The target is glutathionylspermidine amidase/synthetase from Gammaproteobacteria.

Target sequence: MPTARVILFALLASLAGAPLSAEESALPPACRTDCVATFGSVLGRSPAGVEAYSNCSARCVLPRPNRLDGTYTGIQWQCVEYARRWLLARHGVVFGDVDVAADIWTRIDSVQRVADGAEFPLRAFLNGADSAPEVGDLLVYGRDYLRTGHVAIVTRRLADGVEVAEQNYLNQPWPADHARRIELIEHGGRWWLLDPYLIGWKRPELQP

Starting minibinder sequence: MKKIKISEESFQKLIKRVVKEVREFNEEYKDDPEGRKEYKQSMLELMVKRYPLSDEQVEKLRKALEEV

Folding the sequences together gives this model.
Amino acid sequence: MPTARVILFALLASLAGAPLSAEESALPPACRTDCVATFGSVLGRSPAGVEAYSNCSARCVLPRPNRLDGTYTGIQWQCVEYARRWLLARHGVVFGDVDVAADIWTRIDSVQRVADGAEFPLRAFLNGADSAPEVGDLLVYGRDYLRTGHVAIVTRRLADGVEVAEQNYLNQPWPADHARRIELIEHGGRWWLLDPYLIGWKRPELQP
Amino acid sequence: MKKIKISEESFQKLIKRVVKEVREFNEEYKDDPEGRKEYKQSMLELMVKRYPLSDEQVEKLRKALEEV
């Protein structure tokens, strides 16, 4: 009977044959079906080095928190999470919680420095303002956009456009160090970004 | 309110972006025809509110949205 215990490695074979836990690998359908880029894969990297990750689709909601160096940034991989993480990585500041991105416009009027809790204004400029968008501005979109709004970060100012970094927009690999370019026009000392549902831009005014 | 009219060139760029956005929404919400109708209407209202469009440009925008 000496080899019966070796054949008991059939336990090993039965363990090897055990199915992987489907529930541990299962994402909600909106987070795993027909993704151009799978949930959590890198889409691109901003000039400041902040990576954007795929949410698979705009309708994916997976309540999985993210942190950068112990500081909460948001829910993986929503647009709000990217904007907060970008500000944290670049400036050491964060903004408060919102239910949807559009609420950044109506409810968030400051950012807070993580190191000491100091607060700084988050100044609002309506699309059509007499101050053009600048690098580090938050582009905020109204609630009618995808029923939640949207938020992006201006990462480069061009003569006739801005380049932005963002999460949960199209969820596909970026063409460069930015997700897209938005056309910018000037008329009569006022500035418009040519992007539907854009309310305007909010600027952290960081002073020592 | 001071009337500021954007150039026809800039308006055509804006319409291209609007049409693209509505087509992307339509694809994502294929099973929600009422939602697609509401999205187009809210787009028209927002564009008229936020951009200094002439009456002619508003009519062109309405026509472009009817075709999407």

Every structure and every shift in binding described here is a computational prediction, unconfirmed by experiment.

What does p.Leu14Met do in the binder's first helix?

Prediction: The candidate is about as likely to bind as the starting baseline, which stays. Methionine rests against the target's Leu194 just as leucine does, suggesting that either hydrophobic side chain can serve.

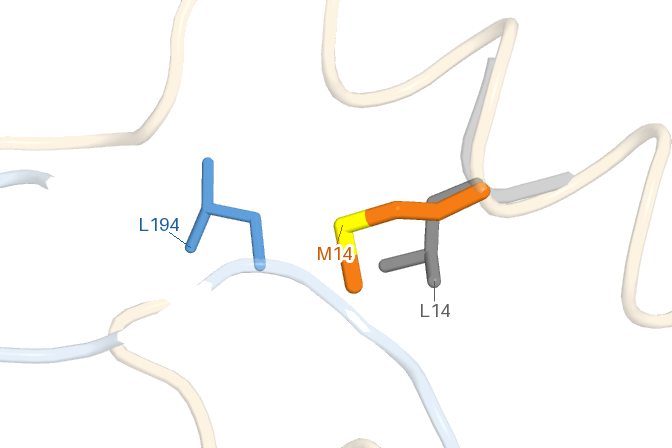
The p.Leu14Met change beside target Leu194, with the old side chain gray, the new one orange and target residues blue. Here and below, any dashes link polar atoms that lie close in one sampled model; the text follows the consensus of the predictions, so the two can differ.

How does the binder fare with p.Tyr29Phe and p.Arg50Ser together?

Prediction: The model sees little difference, and neither change is kept. Loop residue 29 loses its contact with target Arg59. In the second helix, Ser50 gives up arginine's contact with target Ile199 but preserves a backbone hydrogen bond to target Trp192.

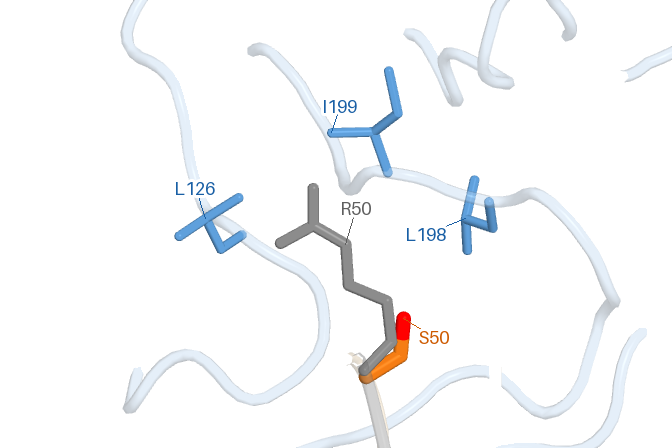
The p.Arg50Ser change near target Leu126, Leu198 and Ile199.

What follows from combining p.Arg17Tyr, p.Arg50Pro and p.Pro52Ile?

Prediction: Binding becomes far less likely, by the model, and the baseline stands. No reliable pose emerges, so only the old contacts offer clues. Binder Arg17 forms a salt bridge with target Asp195, which tyrosine cannot reproduce, and binder Pro52 lies against target Trp192. Proline at 50 could also disturb the second helix.

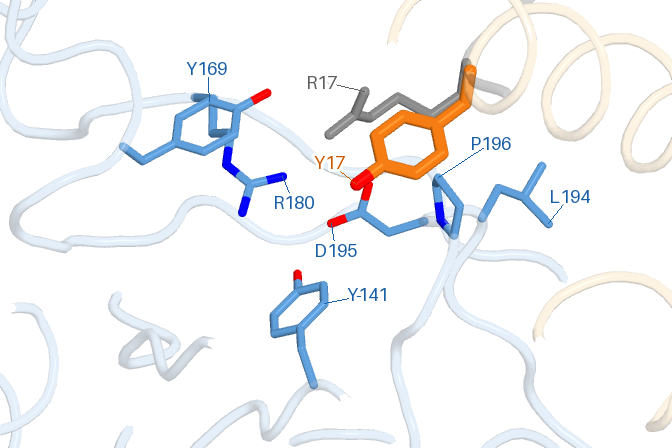
The p.Arg17Tyr change, overlaid on the baseline pose, near target Tyr169, Arg180, Asp195 and Pro196.

What about p.Lys2Glu, p.Phe25Asp and p.Glu38Tyr?

Prediction: This candidate is more likely to bind, by the model, and becomes the baseline. Position 25, in the first helix, trades a hydrophobic contact with target Leu146 for a hydrogen bond to target Tyr197. Binder positions 2 and 38 have no lasting target contact before or after. The new polar interaction may help, but the credit belongs to the set.

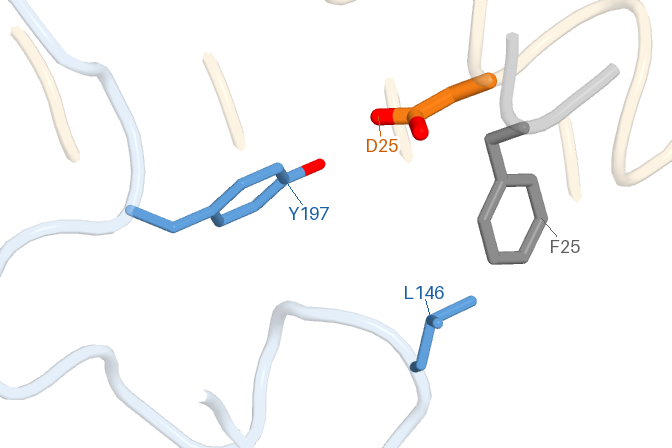
The p.Phe25Asp change with target Leu146 and Tyr197.

How do p.Glu28Asp, p.Tyr39His and p.Leu46Tyr affect this baseline?

Prediction: The model rates binding less likely, so all three are dropped. Binder Asp28 retains the salt bridge to target Arg59, and His39 gains a hydrogen bond to target Tyr197. Binder Tyr46 reaches beyond Tyr197 to target Pro196 and Leu198, while binder Arg50 loses its hold on target residues 197 to 199. The larger ring may displace its helical neighbor.

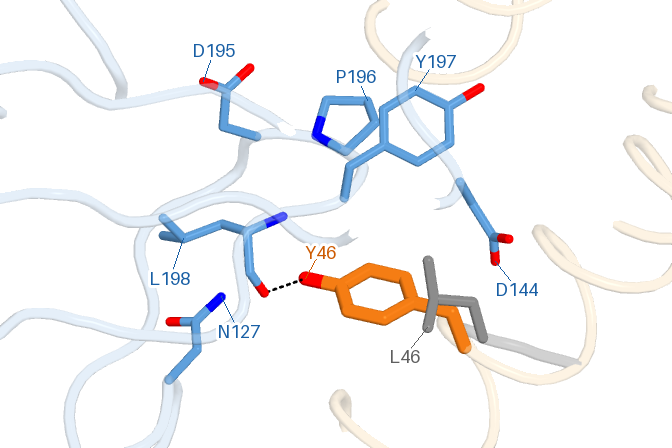
The p.Leu46Tyr change among target residues including Pro196, Tyr197 and Leu198.

What happens with p.Tyr39Ser and p.Pro52Ala?

Prediction: The pair is less likely to bind, by the model, and is set aside. Binder Ser39 gains a hydrogen bond to target Tyr197, but Ala52 loses proline's contact with target Trp192, and binder Leu14 leaves target Leu194. The lost hydrophobic contacts plausibly outweigh the new bond.

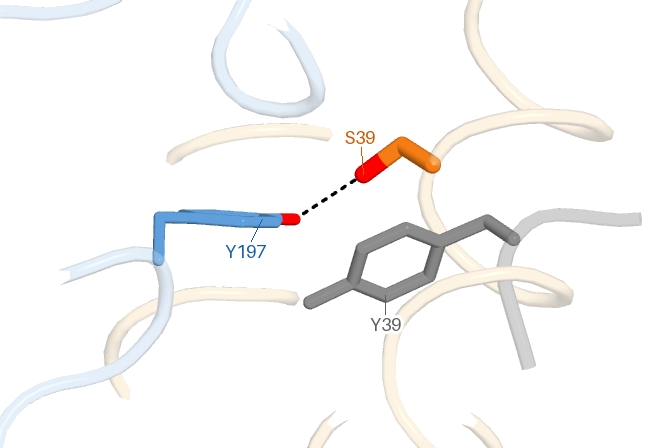
The p.Tyr39Ser change beside target Tyr197.

Where do p.Lys13Arg and p.Met43Ala lead?

Prediction: Modelled binding grows more likely, and both changes enter the baseline. Binder Arg13 preserves lysine's salt bridge to target Glu183, which now also accepts a hydrogen bond from binder Ser10. In the second helix, Ala43 still touches target Tyr197 but releases Pro196, which binder Val18 now meets. The smaller residue may let the helices settle differently, though neither change is tested alone.

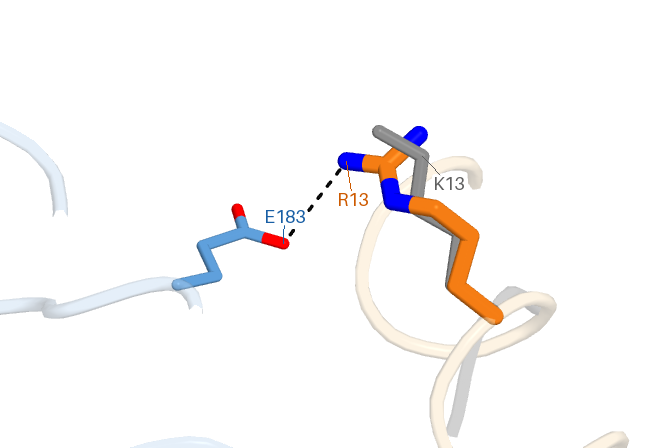
The p.Lys13Arg change beside target Glu183.

What is the effect of p.Leu14Asn, p.Tyr29Glu and p.Tyr39Asn?

Prediction: The candidate is much less likely to bind, by the model, and is discarded. Its pose is too uncertain to read. In the baseline, binder Leu14 sits against target Leu194 and Asp195, and both replaced tyrosines lean on target Arg147. Smaller polar residues probably cannot supply that nonpolar and aromatic surface.

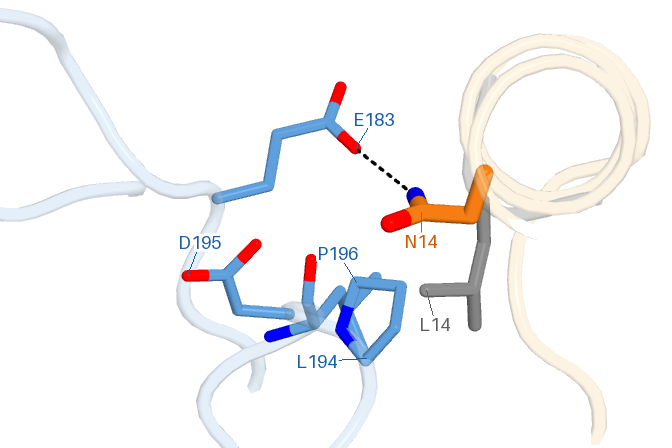
The p.Leu14Asn change near target Glu183, Leu194, Asp195 and Pro196.

What does p.Tyr29Trp do on its own?

Prediction: By the model, binding becomes far more likely, making this the new baseline. Binder Trp29 gives up tyrosine's hydrogen bond to target Arg147 but stays against that side chain. A broad indole ring suits arginine's flat, positively charged end, which may explain the gain. Binder Asp32 also forms a salt bridge with Arg147, and Tyr39 reaches target Arg143.

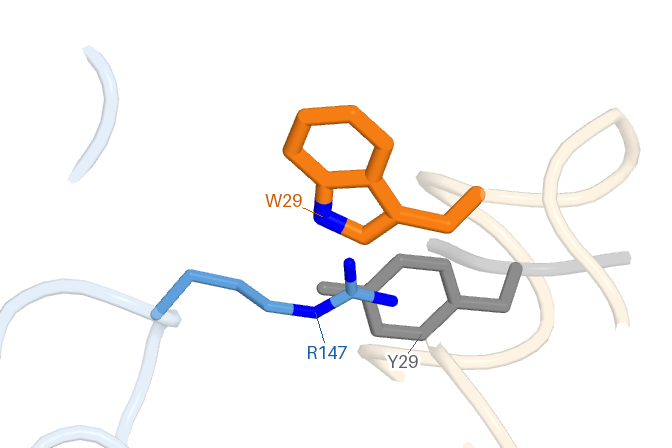
The p.Tyr29Trp change beside target Arg147.

How does the baseline respond to p.Glu28Asp with p.Gly35Glu?

Prediction: The modelled likelihood of binding falls sharply, and the pair is rejected. Binder Asp28 still pairs with target Arg59. Glu35, in the second helix, forms a salt bridge with target Arg147, which glycine only grazes, but binder Asp25 and Asp32 lose theirs. The added acid may compete with existing partners, although the shortening at 28 could matter too.

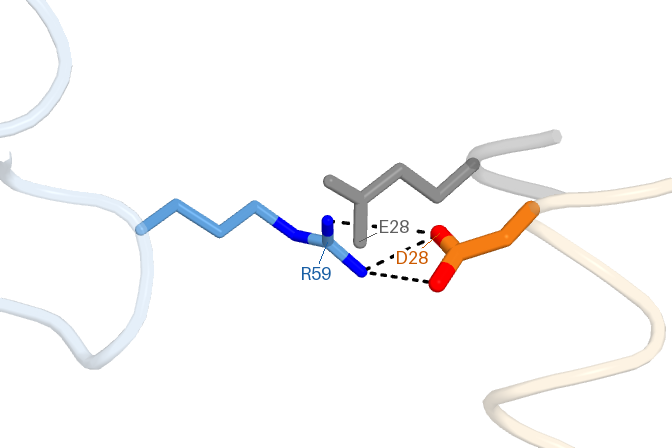
The p.Glu28Asp change beside target Arg59.

What comes of p.Glu24Tyr and p.Pro52Lys?

Prediction: This candidate is far less likely to bind, by the model, so the baseline holds. Binder Glu24 has no stable target contact, whereas Tyr24 meets target Leu146, Tyr169 and Leu170. However, the pose moves, and binder Lys52 abandons proline's contacts with target Ile185, Trp192 and Leu194. A flexible, charged residue seems poorly suited to that hydrophobic patch, though either change could be responsible.

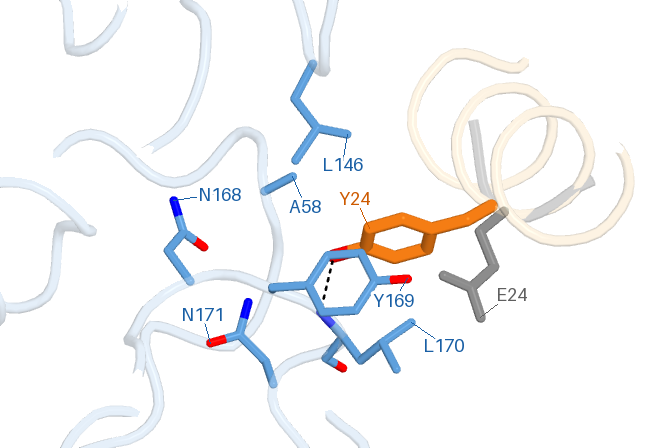
The p.Glu24Tyr change among target residues including Leu146, Tyr169 and Leu170.

And p.Lys20His, in the first helix?

Prediction: The model finds binding about equally likely, and lysine stays. Neither side chain engages the target consistently, which fits the lack of effect.

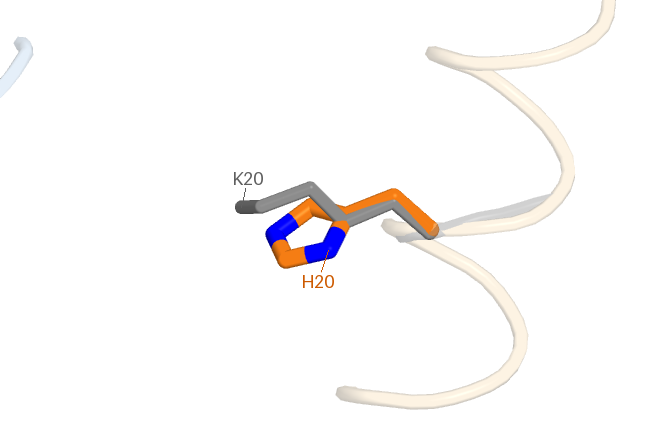
The p.Lys20His change, with no target residue close enough to draw.

How do p.Asn26Ala, p.Glu45Asp and p.Leu46Ala play out?

Prediction: They leave the binder much less likely to bind, by the model, and none is retained. Binder positions 26 and 45 have no persistent target contact in either form. Binder Leu46 lies against target Tyr197 and Ile199, while alanine merely brushes target Asp144. Lost hydrophobic packing is a plausible cause, but effects on the binder's own fold cannot be excluded.

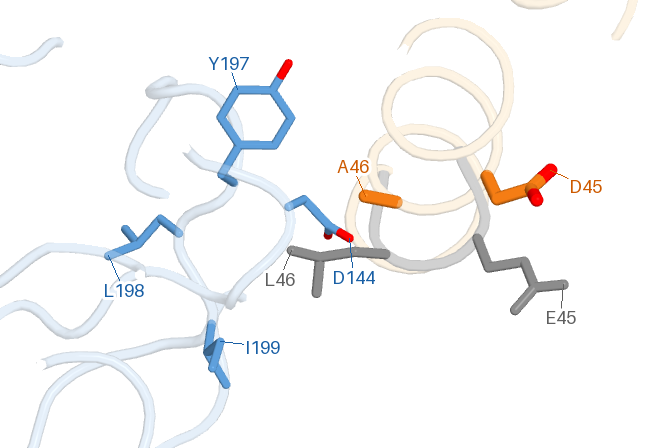
The p.Leu46Ala and p.Glu45Asp changes near target Asp144, Tyr197, Leu198 and Ile199.

What does p.Glu24Val do alone?

Prediction: Binding is far less likely in the model, and glutamate remains. Binder Val24 only skims target Leu170, and the distant binder Tyr51 rearranges its contacts. These differences do not readily explain so large a drop.

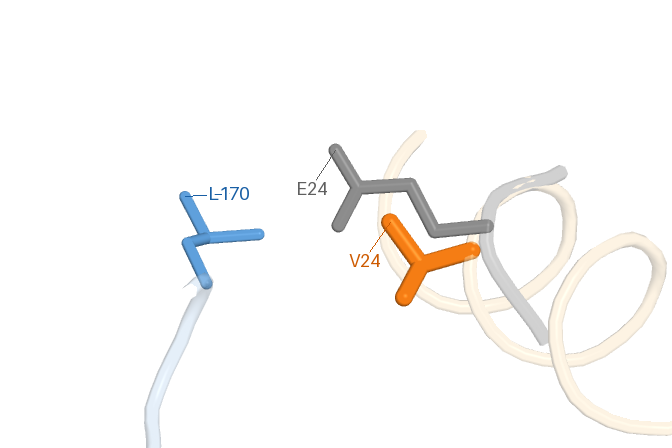
The p.Glu24Val change near target Leu170.

And what of p.Glu28Asp by itself?

Prediction: The model judges it far less likely to bind, leaving the baseline unchanged. The salt bridge to target Arg59 survives, but binder Tyr39 and Ala43 lose contact with target Arg143 and Asp144, respectively. The shorter acid may pull the binder out of position to reach its partner. This change could also account for the decline in both earlier candidates carrying it.

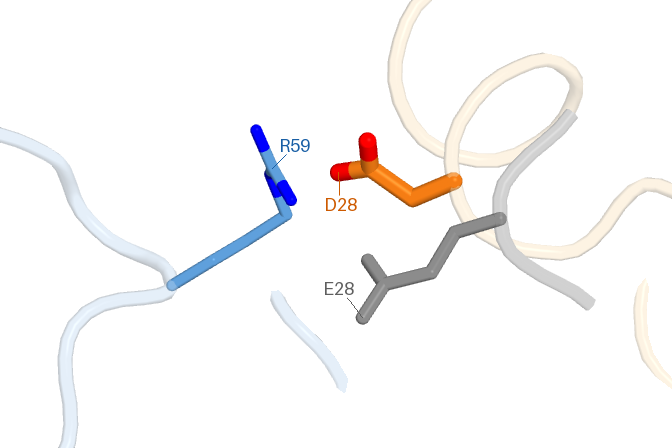
The p.Glu28Asp change beside target Arg59.

The best design carries p.Lys2Glu, p.Lys13Arg, p.Phe25Asp, p.Tyr29Trp, p.Glu38Tyr and p.Met43Ala. By the model, it is far more likely to bind than the starting design, and its interface is predicted with confidence.

Final sequence: MEKIKISEESFQRLIKRVVKEVREDNEEWKDDPEGRKYYKQSALELMVKRYPLSDEQVEKLRKALEEV

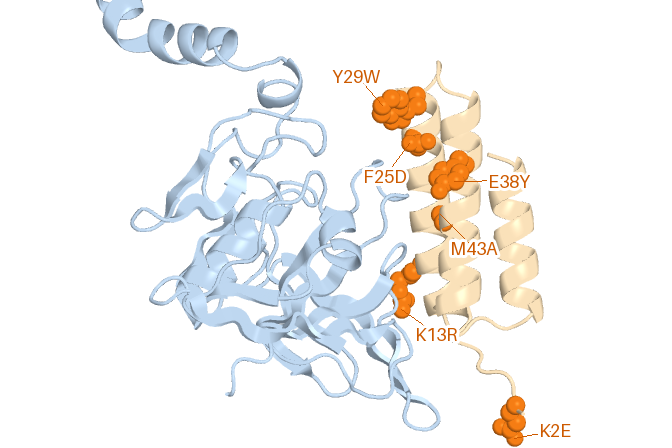
The final complex, with the target pale blue, the binder pale orange and side chains that differ from the start as orange spheres.

For this target, the predictions favor hydrophobic cover over Trp192, Leu194, Pro196, Tyr197 and Ile199, supplied by binder Ile4, Ile6, Leu14, Val18, Leu46, Met47 and Pro52. Binder Tyr51 adds hydrogen bonds to the target backbone there, and a small alanine is accommodated at 43.

Around that patch, they favor matched charges: binder Arg13 for target Glu183, Arg17 for target Asp195, and the longer acid, glutamate, at 28 for target Arg59. Target Arg147 is best served by binder Trp29, the clearest single gain, accompanied by Tyr39, Asp25 and Asp32.

The predictions argue against aspartate at binder position 28 and valine at 24. More tentatively, since these changes come in groups, they discourage replacing Arg17 or Pro52, resizing Leu46, putting small polar residues at 14, 29 or 39, and adding an acid at 35.